# Shaping a minibinder for an AdoMet activation domain

This site poses a mixed chemical problem: nonpolar side chains lie among charged residues and loops with exposed backbone. A binder has to cover the greasy surface while compensating polar groups for the water they lose.

The target is an AdoMet activation domain-containing protein from Tissierellia, and the sequence may be just one domain of it: MKDYREAVVRDVKAKKDTVIKFLGFKDREPRPVMMKKIDKGLEDFEQYINLSYGYCLNEDEMYADIVYTIGENFEKEIEKLIESGMAFPAMVLDKVGIVTLDMYRKHIMKEIYEVSGLSVKKYVYPGTKTHPVSFQKEIYENVGLNTVKINEYNQLYPVKSVAIRALLQKGESLKEFSPCDGCEAKCEMKGSF

The starting design is a 63-residue minibinder: GMREMIEEAKRLTREGKEEEAEKVLKKGYDIILFDPAFDSDELMQELTKNYMRFLREKARRNR

All structures and outcomes here are predictions, with no measurements behind them. Each variant makes swaps in the binder and is compared with the parent sequence, the best design up to that point.

## 1. F34W and T48W

Binder F34, in helix 2, rests against target F25 and R28, while T48, in helix 3, meets target A87 and M91. With two tryptophans, the variant is a poorer predicted binder and is dropped.

W34 keeps the same partners, but W48 trades target M91 for F88. An indole may be too bulky there, though either swap could be responsible.

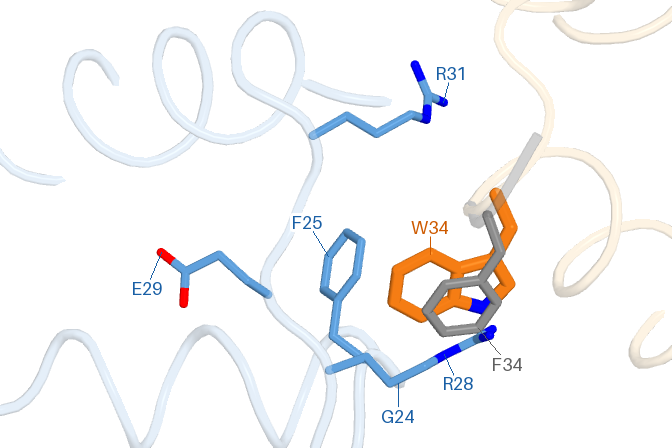
F34W beside target F25 and R28, with the old side chain gray, the new one orange and target residues blue. Throughout, dashed lines are the polar contacts of just the one model drawn; only those that persist from model to model count as bonds in the text.

## 2. K26Y and K58G

Binder K26 lies against target E188, and binder K58 hydrogen-bonds to the backbone of target K186. The score hardly moves, so the parent sequence stays.

Y26 keeps its neighbor and adds hydrogen bonds to target R28 and the G24 backbone, whereas G58 loses contact. Gains and losses may cancel.

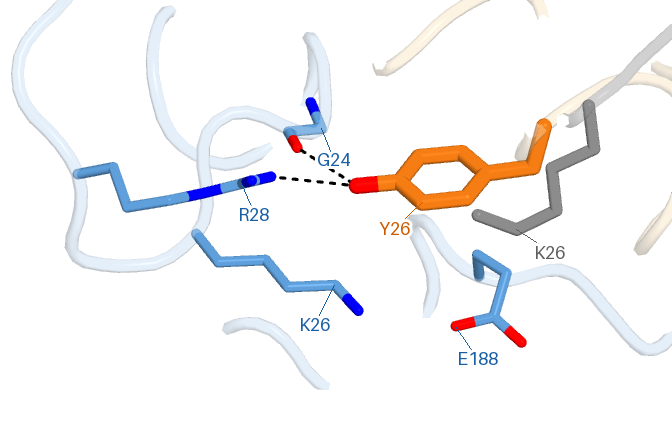
K26Y with target G24, K26, R28 and E188.

## 3. F34N and Q45E

These swaps replace the ring lying on target F25 and R28 and a helix 3 glutamine bonded to the backbone of target A87 and F88. The variant is superior by the score, and both carry forward.

N34 hydrogen-bonds to the backbone of target G24 and K26. E45 retains glutamine's bonds and adds a salt bridge to target K37, although binder D39 loses its bridge to target R31. Better polar pairing probably helps, but neither swap can claim the credit alone.

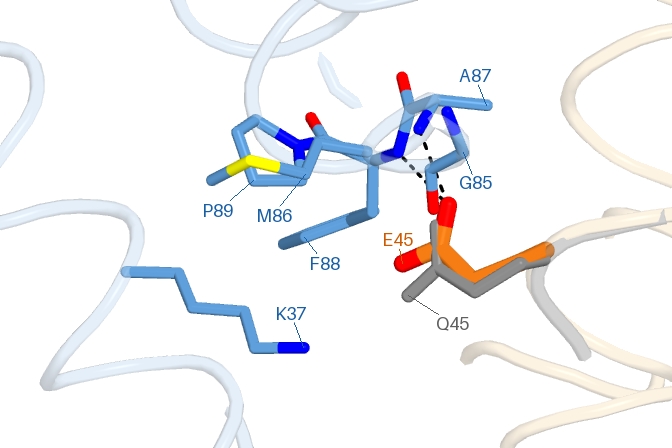
Q45E with target K37, M86, A87 and F88.

## 4. E45V

Valine replaces the glutamate that engages target K37, M86, A87 and F88. This single swap gives a poorer predicted binder, so E45 stays.

V45 touches only target G85. Its side chain can form neither a salt bridge nor hydrogen bonds, which likely explains the decline.

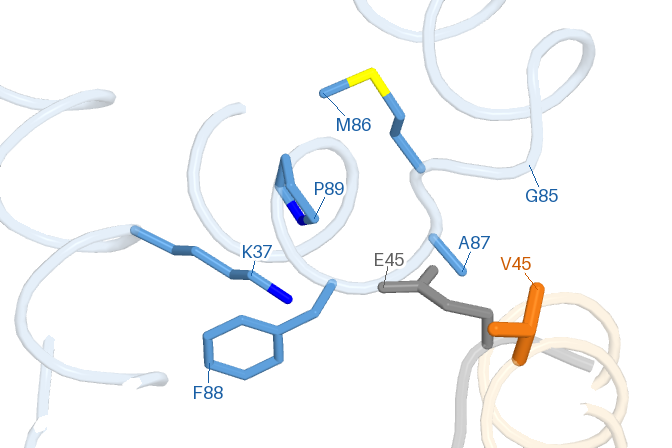
E45V with target K37, G85, A87 and F88.

## 5. I32D and M52W

Binder I32 hydrogen-bonds through its backbone to target R31, and M52, in helix 3, nestles among target I82, A90, M91 and D94. By the score the variant is far inferior, and it is discarded.

D32 only grazes target R28 and R31, W52 reaches target I78 but leaves A90, and the binder shifts position. A rigid indole may fit less well than flexible methionine, though the new charge at 32 could also hurt.

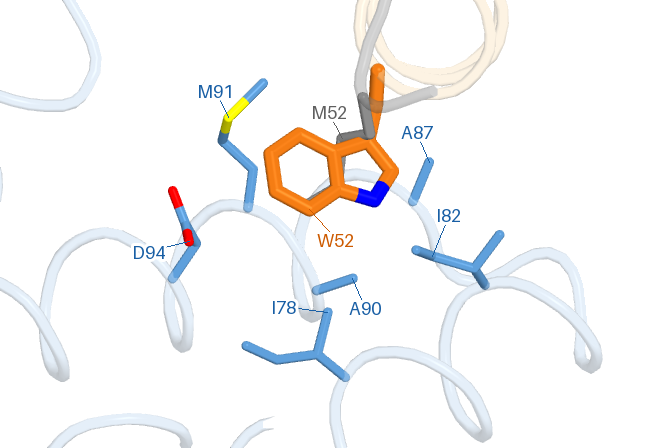
M52W among target I78, I82, A90, M91 and D94.

## 6. M52Y and N62K

The same methionine, on the patch around target M91, becomes tyrosine, while binder N62, a loop residue without a lasting contact, becomes lysine. The result is a poorer predicted binder, and neither swap is kept.

Y52 retains methionine's partners, reaches target I78 and hydrogen-bonds to target D94; K62 stays free. Binder K49 and L55 lose their packing, so the ring may be accommodated at its neighbors' expense.

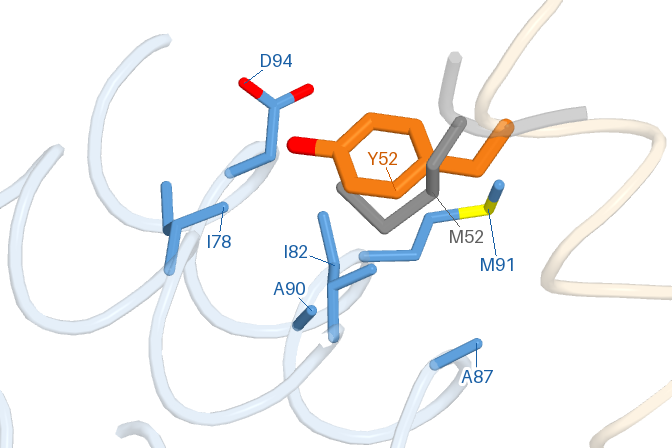
M52Y among target I78, I82, A90, M91 and D94.

## 7. T48I

Binder T48 sits against target A87 and M91. Isoleucine makes a better predicted binder and joins the parent sequence.

I48 keeps both contacts and adds target F88, while binder Y29 gains packing against target L23. Isoleucine branches at the beta carbon like threonine but is larger and lacks the hydroxyl, which probably suits this nonpolar patch.

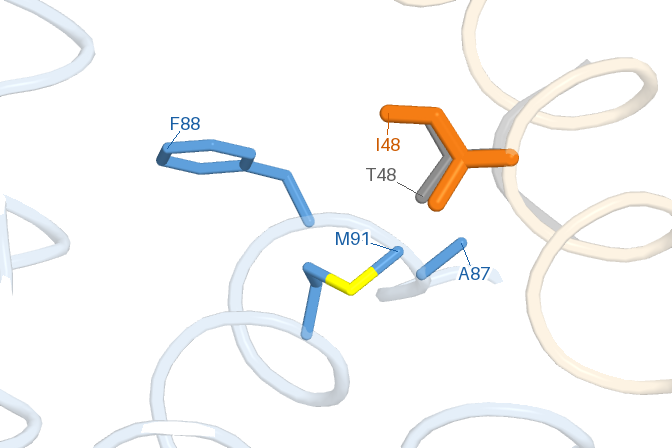
T48I against target A87, F88 and M91.

## 8. N34Q and R60S

In the current parent sequence, N34 only brushes the target loop from G24 to R28, and R60 skims target Q155. The variant proves inferior by the score and is set aside.

Q34 leans on target R28, and the S60 backbone bonds to target Q155. Binder I48 loses target M91 and binder Y29 its packing on target L23, so the cost may be indirect.

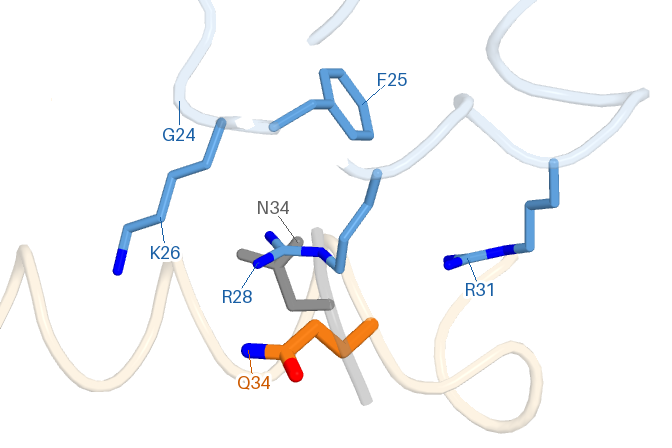
N34Q near target G24, F25, K26 and R28.

## 9. K27E and D41E

Neither binder K27, in helix 2, nor D41, in helix 3, touches the target consistently. Predicted binding is about the same with two glutamates, and the parent sequence stands.

E27 remains unengaged, while E41 forms a salt bridge with target K37. That ion pair may only just repay the cost of shedding water.

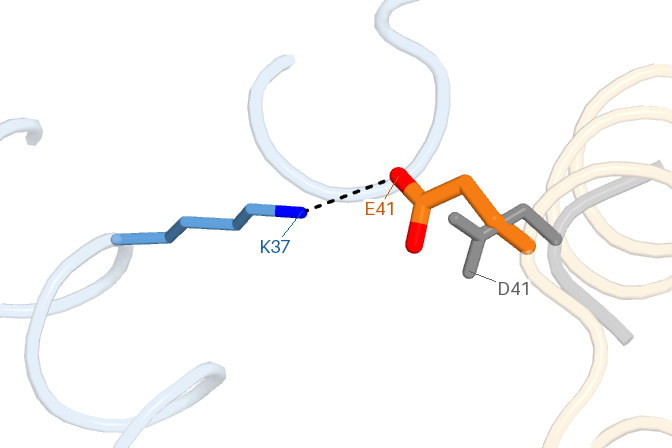
D41E with target K37.

## 10. I48L and R56H

Binder I48 covers target A87, F88 and M91, and R56, further along helix 3, forms salt bridges with target E75 and E79. A much poorer predicted binder results, and both swaps are rejected.

L48 scarcely reaches target A87 and F88. H56 hydrogen-bonds to target E79 and touches I82, but the bridges disappear. Leucine's different branching and histidine's mostly neutral ring could both contribute.

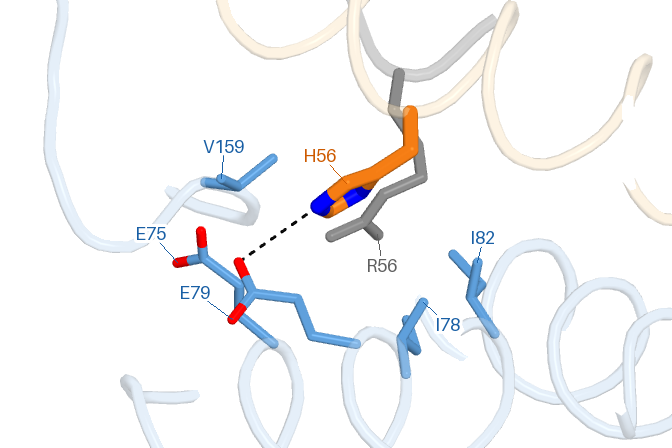
R56H with target E75, E79 and I82.

## 11. L33K and L55G

Binder L33 lies across target G24, F25 and M34, and binder L55 touches target M91. The variant is far inferior by the score, so both leucines remain.

K33 bonds to the target G24 backbone but leaves M34, G55 makes no stable contact, and the binder moves. Glycine removes packing and may destabilize helix 3, while lysine may be costly beside nonpolar residues.

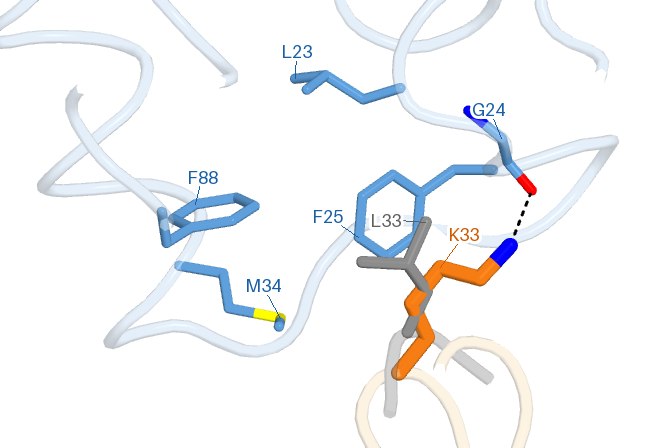
L33K near target G24, F25 and M34.

## 12. M52H and R61H

Binder M52 now contacts target I82, A90 and M91, whereas R61 only glances off target Q155. Two histidines yield a poorer predicted binder and are not retained.

H52 hydrogen-bonds to target D94 but gives up I82, and H61 has no regular partner. Binder I48 also loses target M91. As with tyrosine, a new bond may not compensate for disturbed packing.

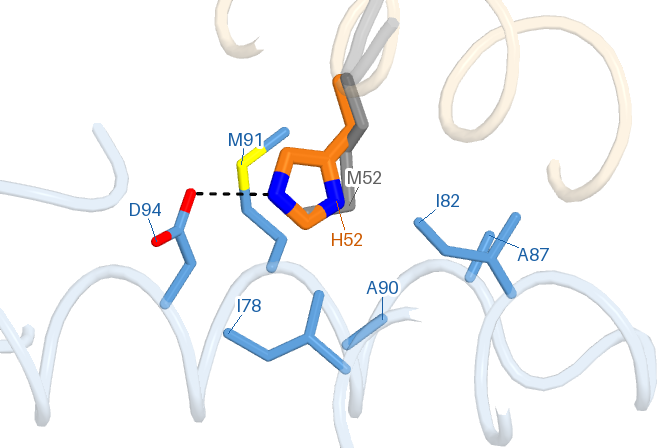
M52H among target I82, A90, M91 and D94.

## 13. Y29Q and I48N

Binder Y29 touches target L23 and M91 and bonds to the L23 backbone; I48 spans target A87, F88 and M91. This pair of swaps is inferior by the score and goes no further.

Q29 makes only faint contact, and N48 keeps just target A87. Both amides probably cover this nonpolar surface poorly, though their effects cannot be separated.

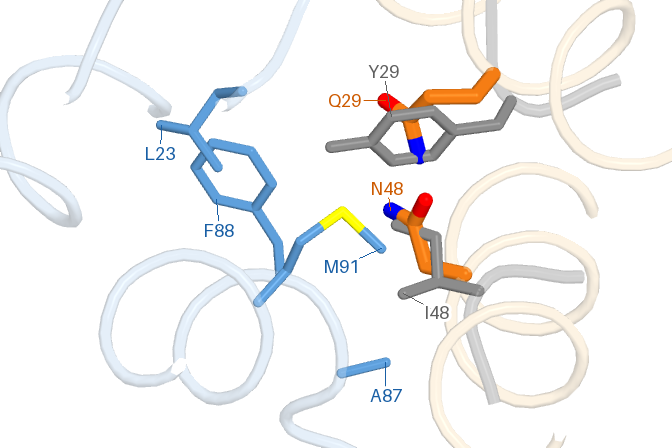
I48N and Y29Q with target L23, A87, F88 and M91.

## 14. N50L

Binder N50 belongs to helix 3 but has no persistent target partner. Leucine leaves the score essentially unchanged and is not adopted.

L50 also stays clear of the target, which likely explains the indifference.

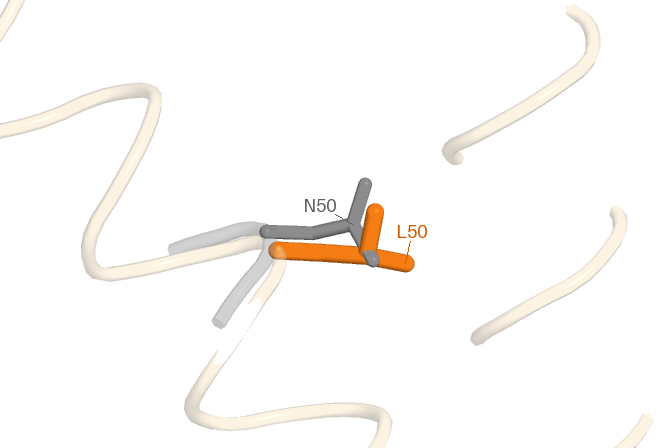
N50L, with no target residue close enough to draw.

## 15. L33H and Y51F

Binder L33 contacts target G24, F25 and M34, and Y51 rests on target M91. The variant is roughly level with the parent sequence by the score and does not replace it.

H33 keeps target G24 and F25 and bonds to the L23 backbone, while F51 disengages. The binder repositions, and its M44 gains target M34 and F88, perhaps offsetting the losses.

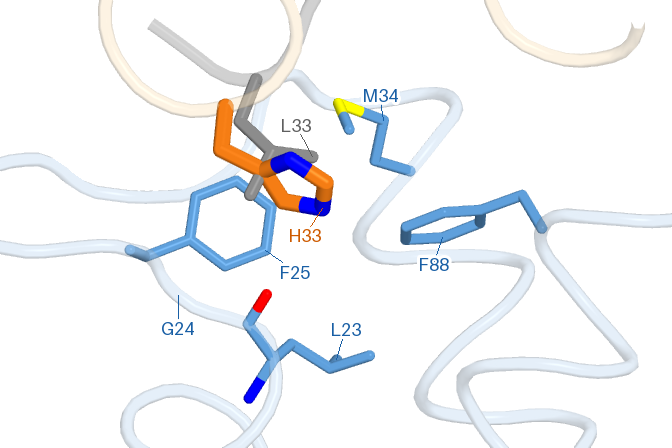
L33H near target L23, G24, F25 and M34.

## 16. L43E and K49Q

In helix 3, binder L43 has no regular target contact, and K49 leans on target I82. Together the swaps produce a better predicted binder, and both are kept.

Q49 hydrogen-bonds to the target I82 backbone, E43 stays off the interface, and binder E45 recovers a salt bridge to target K37 that had lapsed. The new bond or the more negative helix may help; neither swap is tested alone.

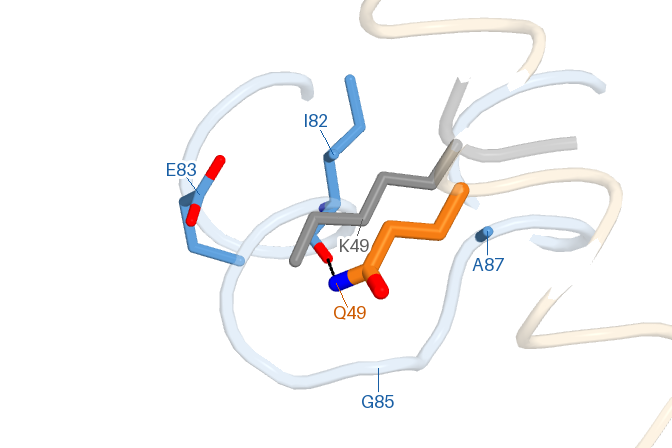
K49Q with target I82, E83, G85 and A87.

## The final design

The best design overall carries F34N, L43E, Q45E, T48I and K49Q. It is a far better predicted binder than the start, and its interface is modelled with confidence.

Final sequence: GMREMIEEAKRLTREGKEEEAEKVLKKGYDIILNDPAFDSDEEMEELIQNYMRFLREKARRNR

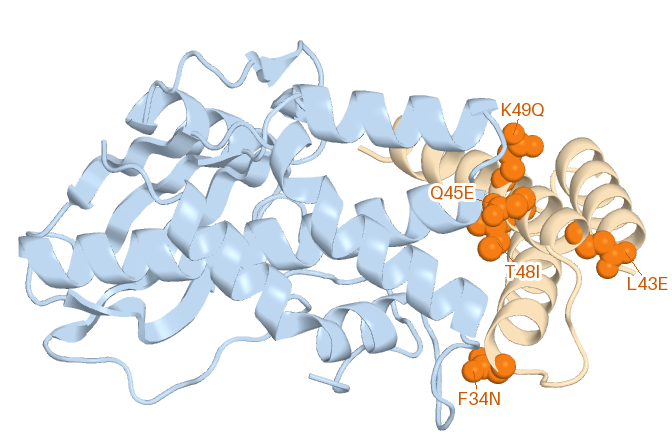
The final complex, with the target pale blue, the binder pale orange and side chains that differ from the start as orange spheres.

## What this target wants from a binder

The predictions favor a closely fitted nonpolar center: isoleucine at binder position 48 over target A87, F88 and M91, and methionine at 52 against target I82, A90 and M91. Binder Y29, L33 and Y51 extend that cover, although L33H with Y51F is tolerated.

Around it, they favor glutamate at binder position 45 for target K37 and nearby backbone, arginine at 56 for target E75 and E79, and asparagine at 34 and glutamine at 49 for backbone hydrogen bonds. The evidence is cleanest at 45 and 48, where single swaps change the outcome.

Avoid valine at 45 and, more tentatively because they come in paired swaps, rings at 52, tryptophan, leucine or asparagine at 48, histidine at 56, aspartate at 32, and lysine at 33 with glycine at 55. Extra polar contacts alone do not ensure better predicted binding, and they appear most useful when the central packing stays intact.